# Side-chain changes in a minibinder against Mini-ribonuclease 3

The starting design is a helical minibinder of 70 residues, set against a largely helical patch of its target, bacterial Mini-ribonuclease 3. Every structure and binding outcome described here comes from computation, and none has been measured.

Target sequence: MEEMNLRNYAYIGDAVWELFIRQKTTKLTDNAKNLHKITTDKVKASFQAELFHNLEEYLKDEEKEITRRARNLSIPVGRRQIQAEYRQATAFEALIGWLYFYDKQRLQYILDILEKFLIF

Starting binder sequence: DREVDILLAEAARDRLRYTFREDPGLSLEEARRNAASWEEIAERGSPLFRELVEEIVAEYLREVAERLAQ

Co-folded model of the target and the binder:
């Protein structure tokens, strides 16, 4: 898998993850301000990095390799302070985006695990 | 799902537009590589997603070629 594809899968995964979160938060509240805050808290890089850490023990060997490669993608200059979180979040999103196209049943299994860590 | 396919296609469009805007010296060869990456991803997508990506890639390559001709 080429590195350009991993960046694009991460971009896809960002959209897929946000859709998944929005589907849950709209069931929790009608208040637009609370909806935005709750959604933002669950899609930001620091939270994705936390989720990825908790997910590591469940990954198959292929998924570990994909996420390792995604962590090694170049990142914007000037993000040194948050570089570790940014890399972990990118790995998380690349995994989600890749599974969306390669194995939706596996994606659902991963999402079911992640729900255990979603506290609204 | 049609709405999800449209959402994902817009992500592809946004990504390609970013490469165009952030690199004024983007060559047609580099643009073709960027487009090929999305075409490869789209091969595993729905027929609608693949069709949308093909249109997005064509537009992108046209815009790159036009800027290079200026």
């Amino acid at each position: 898998m080429e590195e350009m594809n991993l960046r694009n899968y991460a971009y896809i995964g960002d959209a897929v993850w946000e859709l998944f979160i929005r589907q849950k938060t709209t069931k929790l509240t009608d208040n637009a301000k609370n909806l935005h805050k709750i959604t933002t808290d669950k899609v930001k890089a620091s939270f994705q990095a936390e989720l990825f850490h908790n997910l590591e023990e469940y990954l198959k060997d292929e998924e570990k390799e994909i996420t390792r490669r995604a962590r090694n993608l170049s990142i914007p200059v000037g993000r040194r302070q948050i570089q570790a979180e940014y890399r972990q979040a990118t790995a998380f999103e690349a995994l989600i985006g890749w599974l969306y196209f390669y194995d939706k049943q596996r994606l659902q299994y991963i999402l079911d695990i992640l729900e255990k860590f979603l506290i609204f | 799902d049609r709405e999800v396919d449209i959402l994902l296609a817009e992500a592809a469009r946004d990504r390609l537009r970013y490469t165009f805007r952030e690199d004024p010296g983007l060559s047609l060869e580099e643009a073709r590589r960027n487009a090929a990456s999305w075409e490869e991803i789209a091969e595993r997508g729905s027929p609608l997603f693949r069709e949308l990506v093909e249109e997005i890639v064509a537009e992108y390559l046209r815009e790159v070629a036009e800027r290079l001709a200026q």

On the binder's first helix, Val4 rests on target Tyr100, Leu8 on target Ile12 and Tyr100, and Ala11 and Arg15 on target Tyr11. Arg15 also lies near the target's Arg7.

On the second helix, Ser37 touches target Met4 and hydrogen-bonds to target Asn5 and Asn8, while Glu40 also bonds to Asn5. Binder Trp38 covers target Asn8 and Ile12, Ile41 meets target Asn8, Tyr9 and Phe101, and Arg44 lies along target Phe101 and Tyr102. From the third helix, Phe49 also reaches target Phe101.

Each step below alters the incumbent, the best design so far, and is judged against it. Changes always refer to binder residues.

1. The first step makes Trp38→Thr/Arg44→Val, both in the second helix. Trp38 hydrogen-bonds to target Asn8 and lies against it and Ile12, while Arg44 contacts target Phe101 and Tyr102. Bearing these substitutions, the binder is predicted to bind far less strongly, so the starting design remains the incumbent. The variant has no reliable placement on the target. Both replacements are shorter and probably leave surface uncovered, though this step cannot separate their effects.

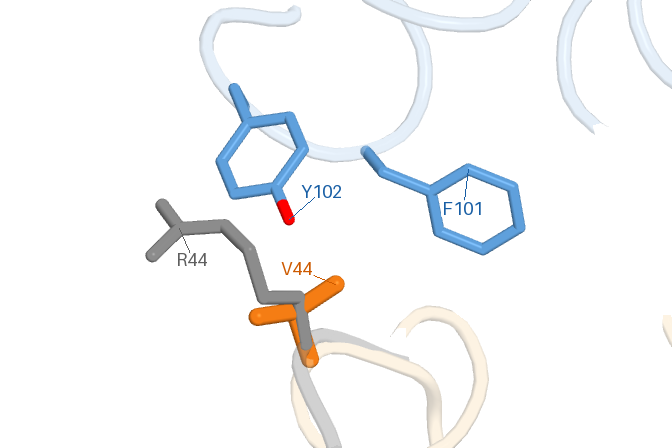
Arg44→Val beside target Phe101 and Tyr102, with the old side chain in gray, the new one in orange and target residues in blue. These views use one predicted model apiece and draw its polar contacts as dashes; a bond that most other predictions lack is treated as absent in the text.

2. Arg44→Met/Gly45→Trp alters the end of the second helix and the loop after it. Arg44 lies on target Phe101 and Tyr102, and Gly45 only grazes Phe101. Introducing the pair sharply decreases predicted affinity, and neither change is kept. No trustworthy bound arrangement emerges. Methionine lacks arginine's charged tip, and tryptophan puts a large ring where there was no side chain, so either could be responsible.

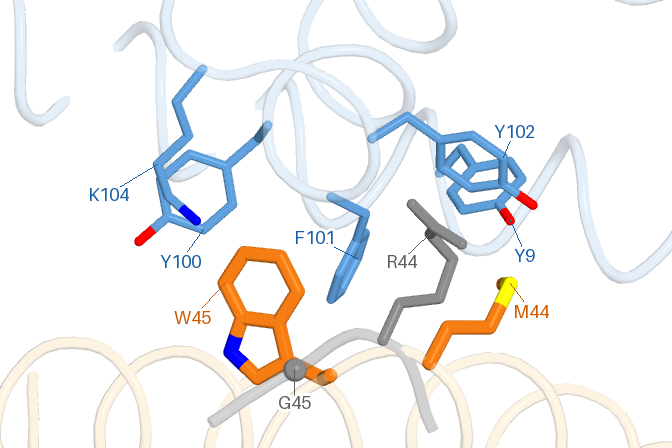
Arg44→Met/Gly45→Trp with target Tyr9, Tyr100, Phe101, Tyr102 and Lys104.

3. Arg15→Tyr/Gly45→Met pairs a first-helix change with a loop change. Arg15 touches target Tyr11 near the similarly charged target Arg7, and Gly45 sits at the edge of target Phe101. Assuming the binder acquires both, the complex is expected to be much less stable, and the incumbent stands. The new contacts are too uncertain to describe. Any relief from separating the positive charges is apparently outweighed by a cost at one or both positions.

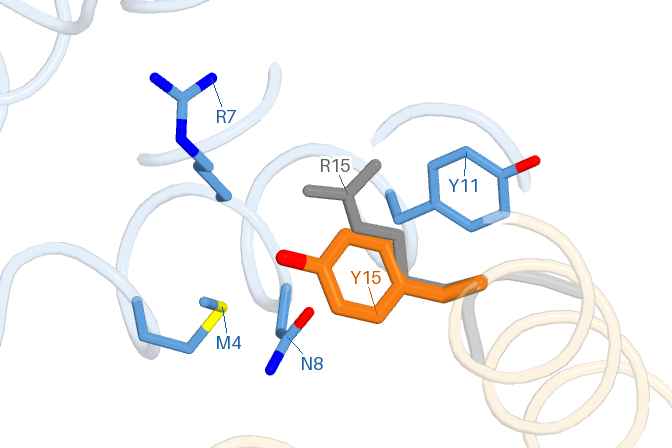
Arg15→Tyr, with the variant laid onto the earlier design's pose, near target Met4, Arg7, Asn8 and Tyr11.

4. Val4→Ala shortens a side chain early in the first helix, where it rests on target Tyr100. Once it is introduced, the modelled interaction persists at about the same strength, and valine stays. Alanine only brushes target Leu19 and Tyr100, while binder Arg15 settles against target Arg7. The valine's contact seems to contribute little.

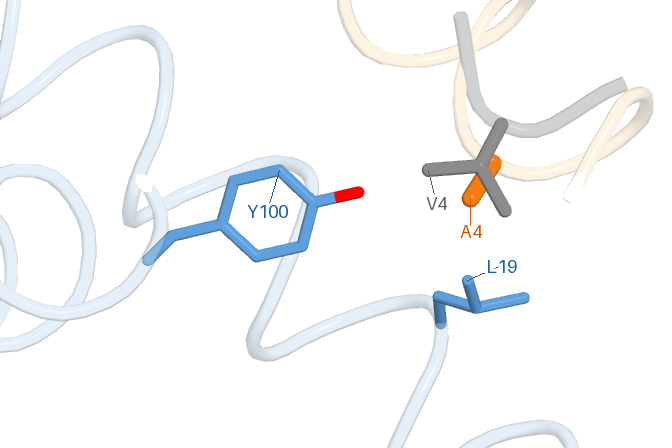
Val4→Ala with target Leu19 and Tyr100.

5. Next comes Leu7→Val/Asp23→Glu. Leu7, in the first helix, has a glancing contact with target Ala15, and Asp23, in a loop, has no lasting contact with the target. The pair appears beneficial to predicted binding, and the variant becomes the incumbent. Val7 sits against target Leu19, Glu23 stays clear of the interface, and binder Arg15 meets target Arg7. The new hydrophobic contact is a plausible cause, but neither change is tested alone.

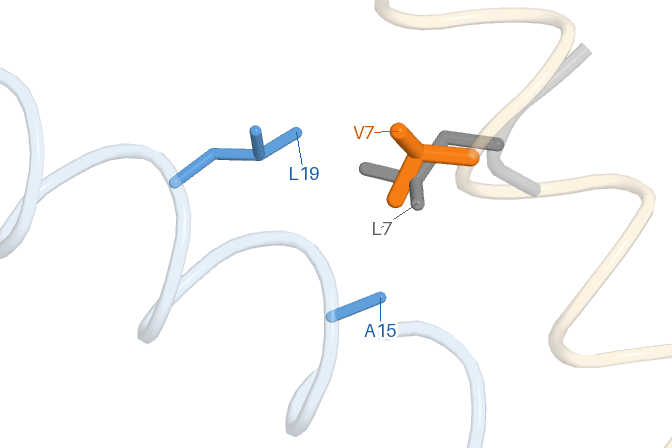
Leu7→Val with target Ala15 and Leu19.

6. Trp38→Gln replaces the second-helix ring that covers target Asn8 and Ile12. With this substitution, the binder is computed to hold the target far less strongly, so tryptophan is retained. The variant cannot be positioned with confidence. Glutamine can form hydrogen bonds but, like the threonine of step 1, offers no broad nonpolar face, which suggests that the ring's coverage is what matters.

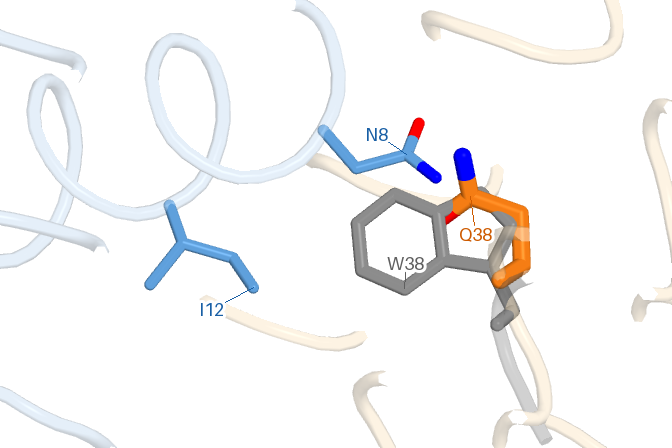
Trp38→Gln with target Asn8 and Ile12.

7. Gly45→Ser adds a small polar side chain to the loop that skims target Phe101. Introducing it greatly lowers predicted affinity, and the incumbent is unchanged. No dependable complex is obtained, and the glycine's faint contact does not explain so large a loss. Glycine can adopt backbone angles that strain other residues, so the loop may need it in order to turn.

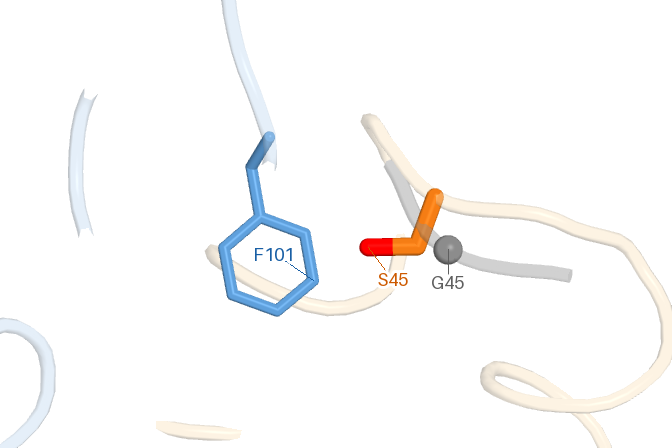
Gly45→Ser with target Phe101.

8. Phe49→Ile exchanges the third-helix ring that meets target Phe101 for a branched aliphatic group. If the binder acquires it, the complex is predicted to be far less stable, and phenylalanine stays. The binding geometry becomes uncertain. Since isoleucine is also hydrophobic, the position probably depends on the ring's reach and flat shape, either to meet the target or to brace the binder's own helices.

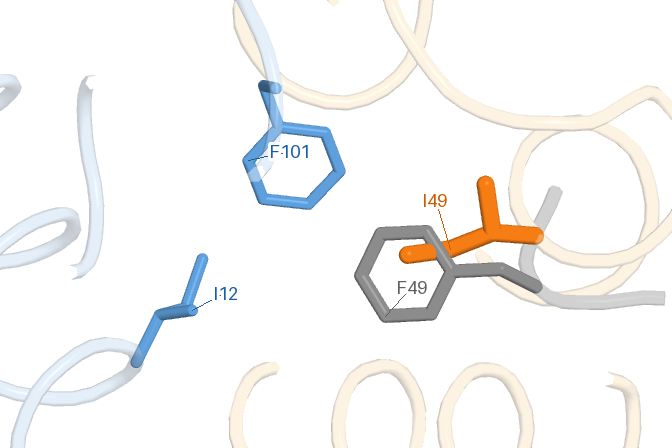
Phe49→Ile with target Ile12 and Phe101.

9. Gly45→Tyr places an aromatic ring at the loop position bordering target Phe101. Once it is in place, the computed interaction weakens severely, and the change is dropped. There is no credible pose in which to look for ring stacking. Small serine and large tyrosine both fare badly, as do the pairs containing tryptophan or methionine here, so the likely trouble is the loss of glycine itself.

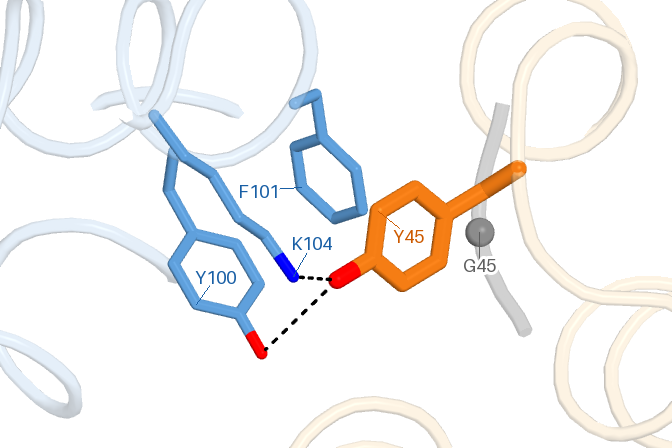
Gly45→Tyr with target Tyr100, Phe101 and Lys104.

10. Arg15→Ile removes a positive charge from the first helix, where arginine lies against target Arg7 and Tyr11. The change appears highly detrimental to modelled binding and is not carried forward. Ile15 still touches target Tyr11, and binder Ala11 gains contact with that ring, but the contact with target Arg7 is gone. Arginine's length and polar tip seem to be worth more than any repulsion costs.

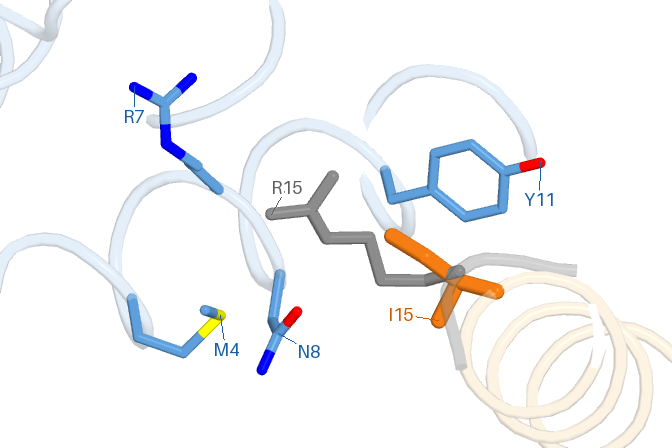
Arg15→Ile with target Met4, Arg7, Asn8 and Tyr11.

11. Leu8→Gln/Ile41→Leu involves the first and second helices. Leu8 contacts target Ile12 and Tyr100, and Ile41 fits against target Asn8, Tyr9 and Phe101. Carrying both substitutions, the binder is expected to bind much more weakly, and both are discarded. Its position on the target is unresolved. Glutamine brings a polar amide into a nonpolar contact, while leucine moves a branch point in what may be a snug site, and either could account for the loss.

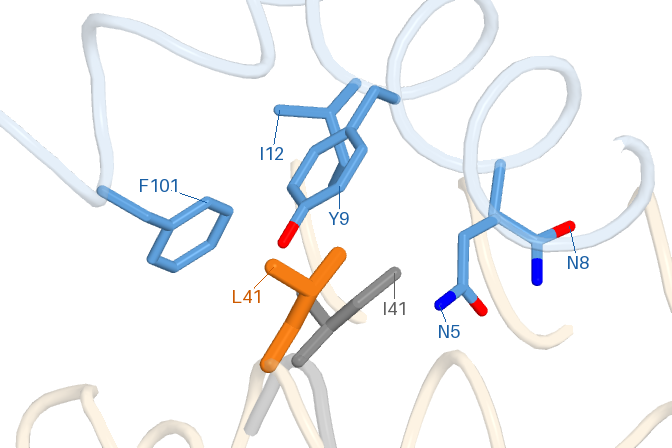
Ile41→Leu, with the variant laid onto the earlier design's pose, among target Asn5, Asn8, Tyr9, Ile12 and Phe101.

12. Asn34→Asp turns an amide into a carboxylate in the second helix, where the residue touches target Met4. Introducing it increases predicted affinity, and it joins Val7 and Glu23 in the incumbent. Asp34 keeps the Met4 contact and adds a hydrogen bond to target Asn8, while binder Arg15 no longer rests on target Arg7. Aspartate has nearly the same shape as asparagine but is a stronger hydrogen-bond acceptor, which may suit this polar part of the site.

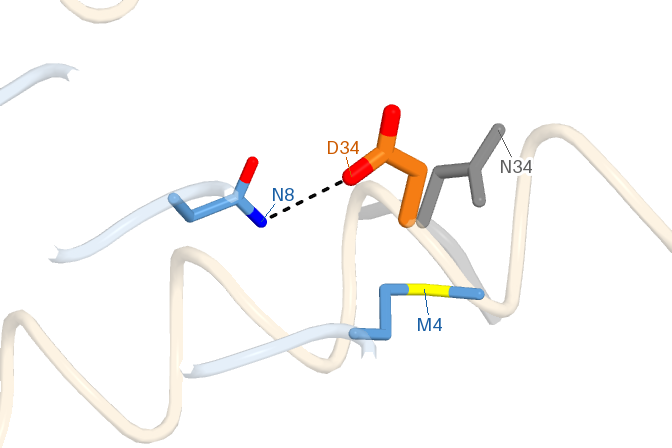
Asn34→Asp with target Met4 and Asn8.

13. Thr19→Val swaps a hydroxyl for a methyl at a first-helix position with no persistent target contact. Should the binder acquire it, the complex is computed to be about as stable as before, and threonine stays. Val19 does not engage the target either. Elsewhere, binder Arg15 regains target Arg7, and binder Asp34 loses both its contact with target Met4 and its bond to target Asn8. That bond may therefore be only part of the explanation for step 12.

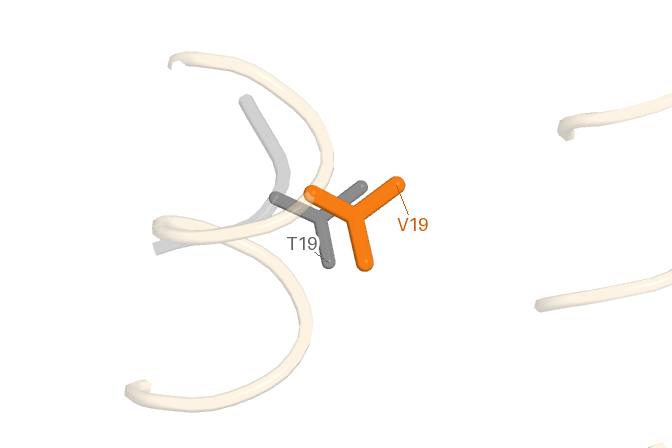
Thr19→Val, with no target residue close enough to be drawn.

14. Tyr18→Asp puts a short acidic side chain in place of a first-helix ring that has no steady hold on the target. Once it is introduced, the predicted interaction strengthens, and this variant takes over as the incumbent. Asp18 lies against target Tyr11 and hydrogen-bonds to it. Binder Ala11 gains target Ile12 and binder Arg15 gains target Arg7, although binder Asp34 gives up its bond to target Asn8. The new bond to Tyr11 is a likely contributor, and the negative charge may also ease repulsion between the nearby arginines.

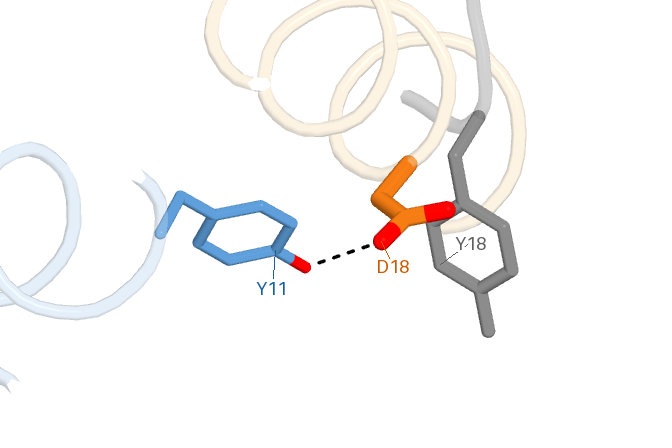
Tyr18→Asp with target Tyr11.

15. Arg44→Tyr sets a ring at the end of the second helix, where arginine spans target Phe101 and Tyr102. The change appears detrimental to predicted binding, so arginine is kept. Tyr44 holds target Phe101 but misses Tyr102, while binder Ser37 picks up target Met4. A long, flexible side chain can probably follow both target rings in a way that a rigid one cannot.

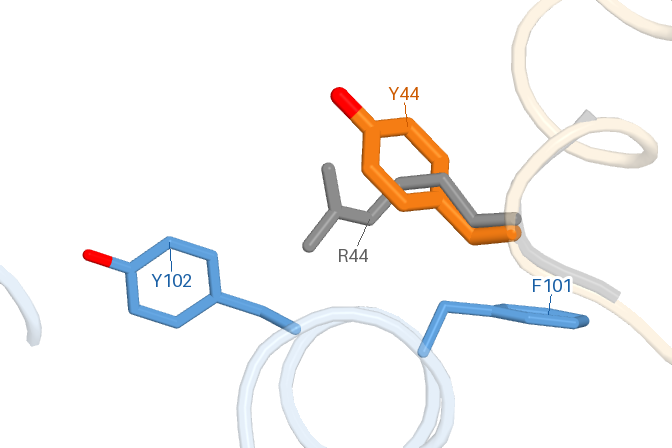
Arg44→Tyr with target Phe101 and Tyr102.

16. Arg15→Val shortens a first-helix residue that now touches target Arg7 and Tyr11 and hydrogen-bonds to target Asn8. Bearing valine here, the binder is predicted to bind far less strongly, and the incumbent holds. Val15 reaches only target Tyr11. Binder Glu40 gains a bond to target Asn5, but binder Ala11 loses target Tyr11 and Ile12, and binder Asp14 also parts from Tyr11. As with isoleucine, a short nonpolar group apparently cannot replace arginine's reach, and here the neighboring contacts loosen too.

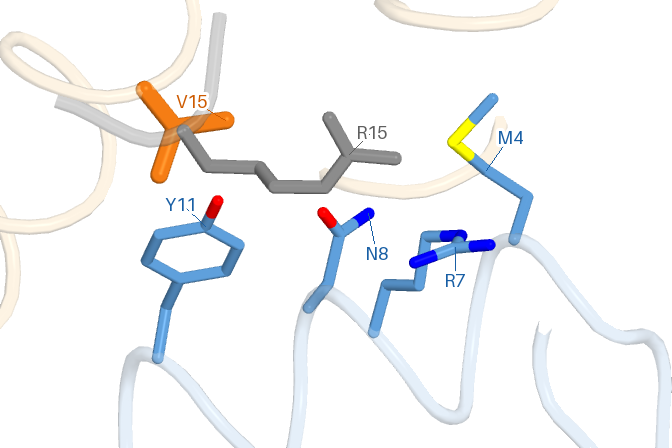
Arg15→Val with target Met4, Arg7, Asn8 and Tyr11.

17. Val4→Trp enlarges the side chain near the start of the first helix, which in the incumbent rests on target Leu19. Introducing it leaves predicted affinity essentially unchanged, and valine is retained. Trp4 spreads over target Val16, Leu19 and Tyr100, and binder Leu8 adds target Ala15 and Val16. The extra contacts bring no clear gain. Together with the alanine of step 4, this suggests a peripheral position where size matters little.

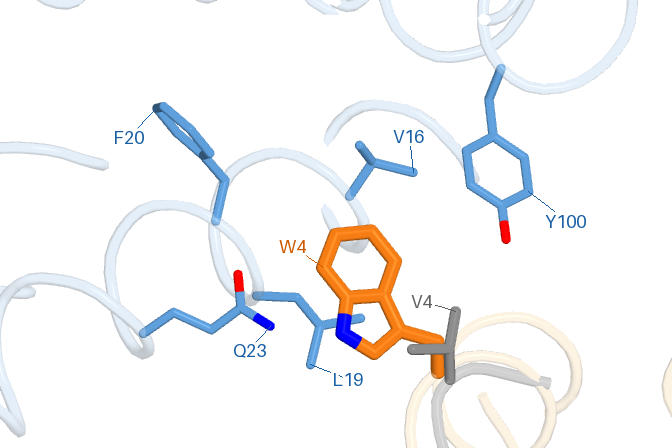
Val4→Trp with target Val16, Leu19, Phe20, Gln23 and Tyr100.

The best design of the series is the incumbent from step 14, which carries Leu7→Val/Tyr18→Asp/Asp23→Glu/Asn34→Asp. It is predicted to bind far more strongly than the starting design, and its interface is modelled with confidence.

Final binder sequence: DREVDIVLAEAARDRLRDTFREEPGLSLEEARRDAASWEEIAERGSPLFRELVEEIVAEYLREVAERLAQ

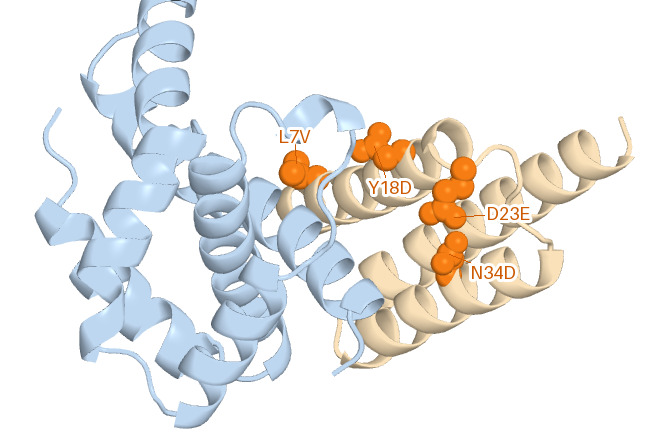
The whole final complex, with the target in pale blue, the binder in pale orange and the side chains that differ from the start as orange spheres.

For this target, the predictions favor a closely fitted nonpolar center. On the binder, that means a broad ring at Trp38 over target Asn8 and Ile12, and an aromatic Phe49 against target Phe101. Binder Leu8 and Ile41 complete this center, though they are tested only together. Long arginines are preferred on either side, with Arg15 reaching target Arg7, Asn8 and Tyr11, and Arg44 spanning target Phe101 and Tyr102. The binder loop is best left with glycine at position 45.

Around that center, the predictions favor short acidic side chains, with Asp18 facing target Tyr11 and Asp34 near target Met4 and Asn8. Binder Val7 against target Leu19 is also favored, on evidence it shares with Glu23, while binder positions 4 and 19 tolerate the replacements tried. The changes to avoid are giving Gly45 a side chain, removing the rings of Trp38 or Phe49, replacing Arg44 with a rigid ring, and trading Arg15 for a short hydrophobic residue merely because a like charge lies nearby.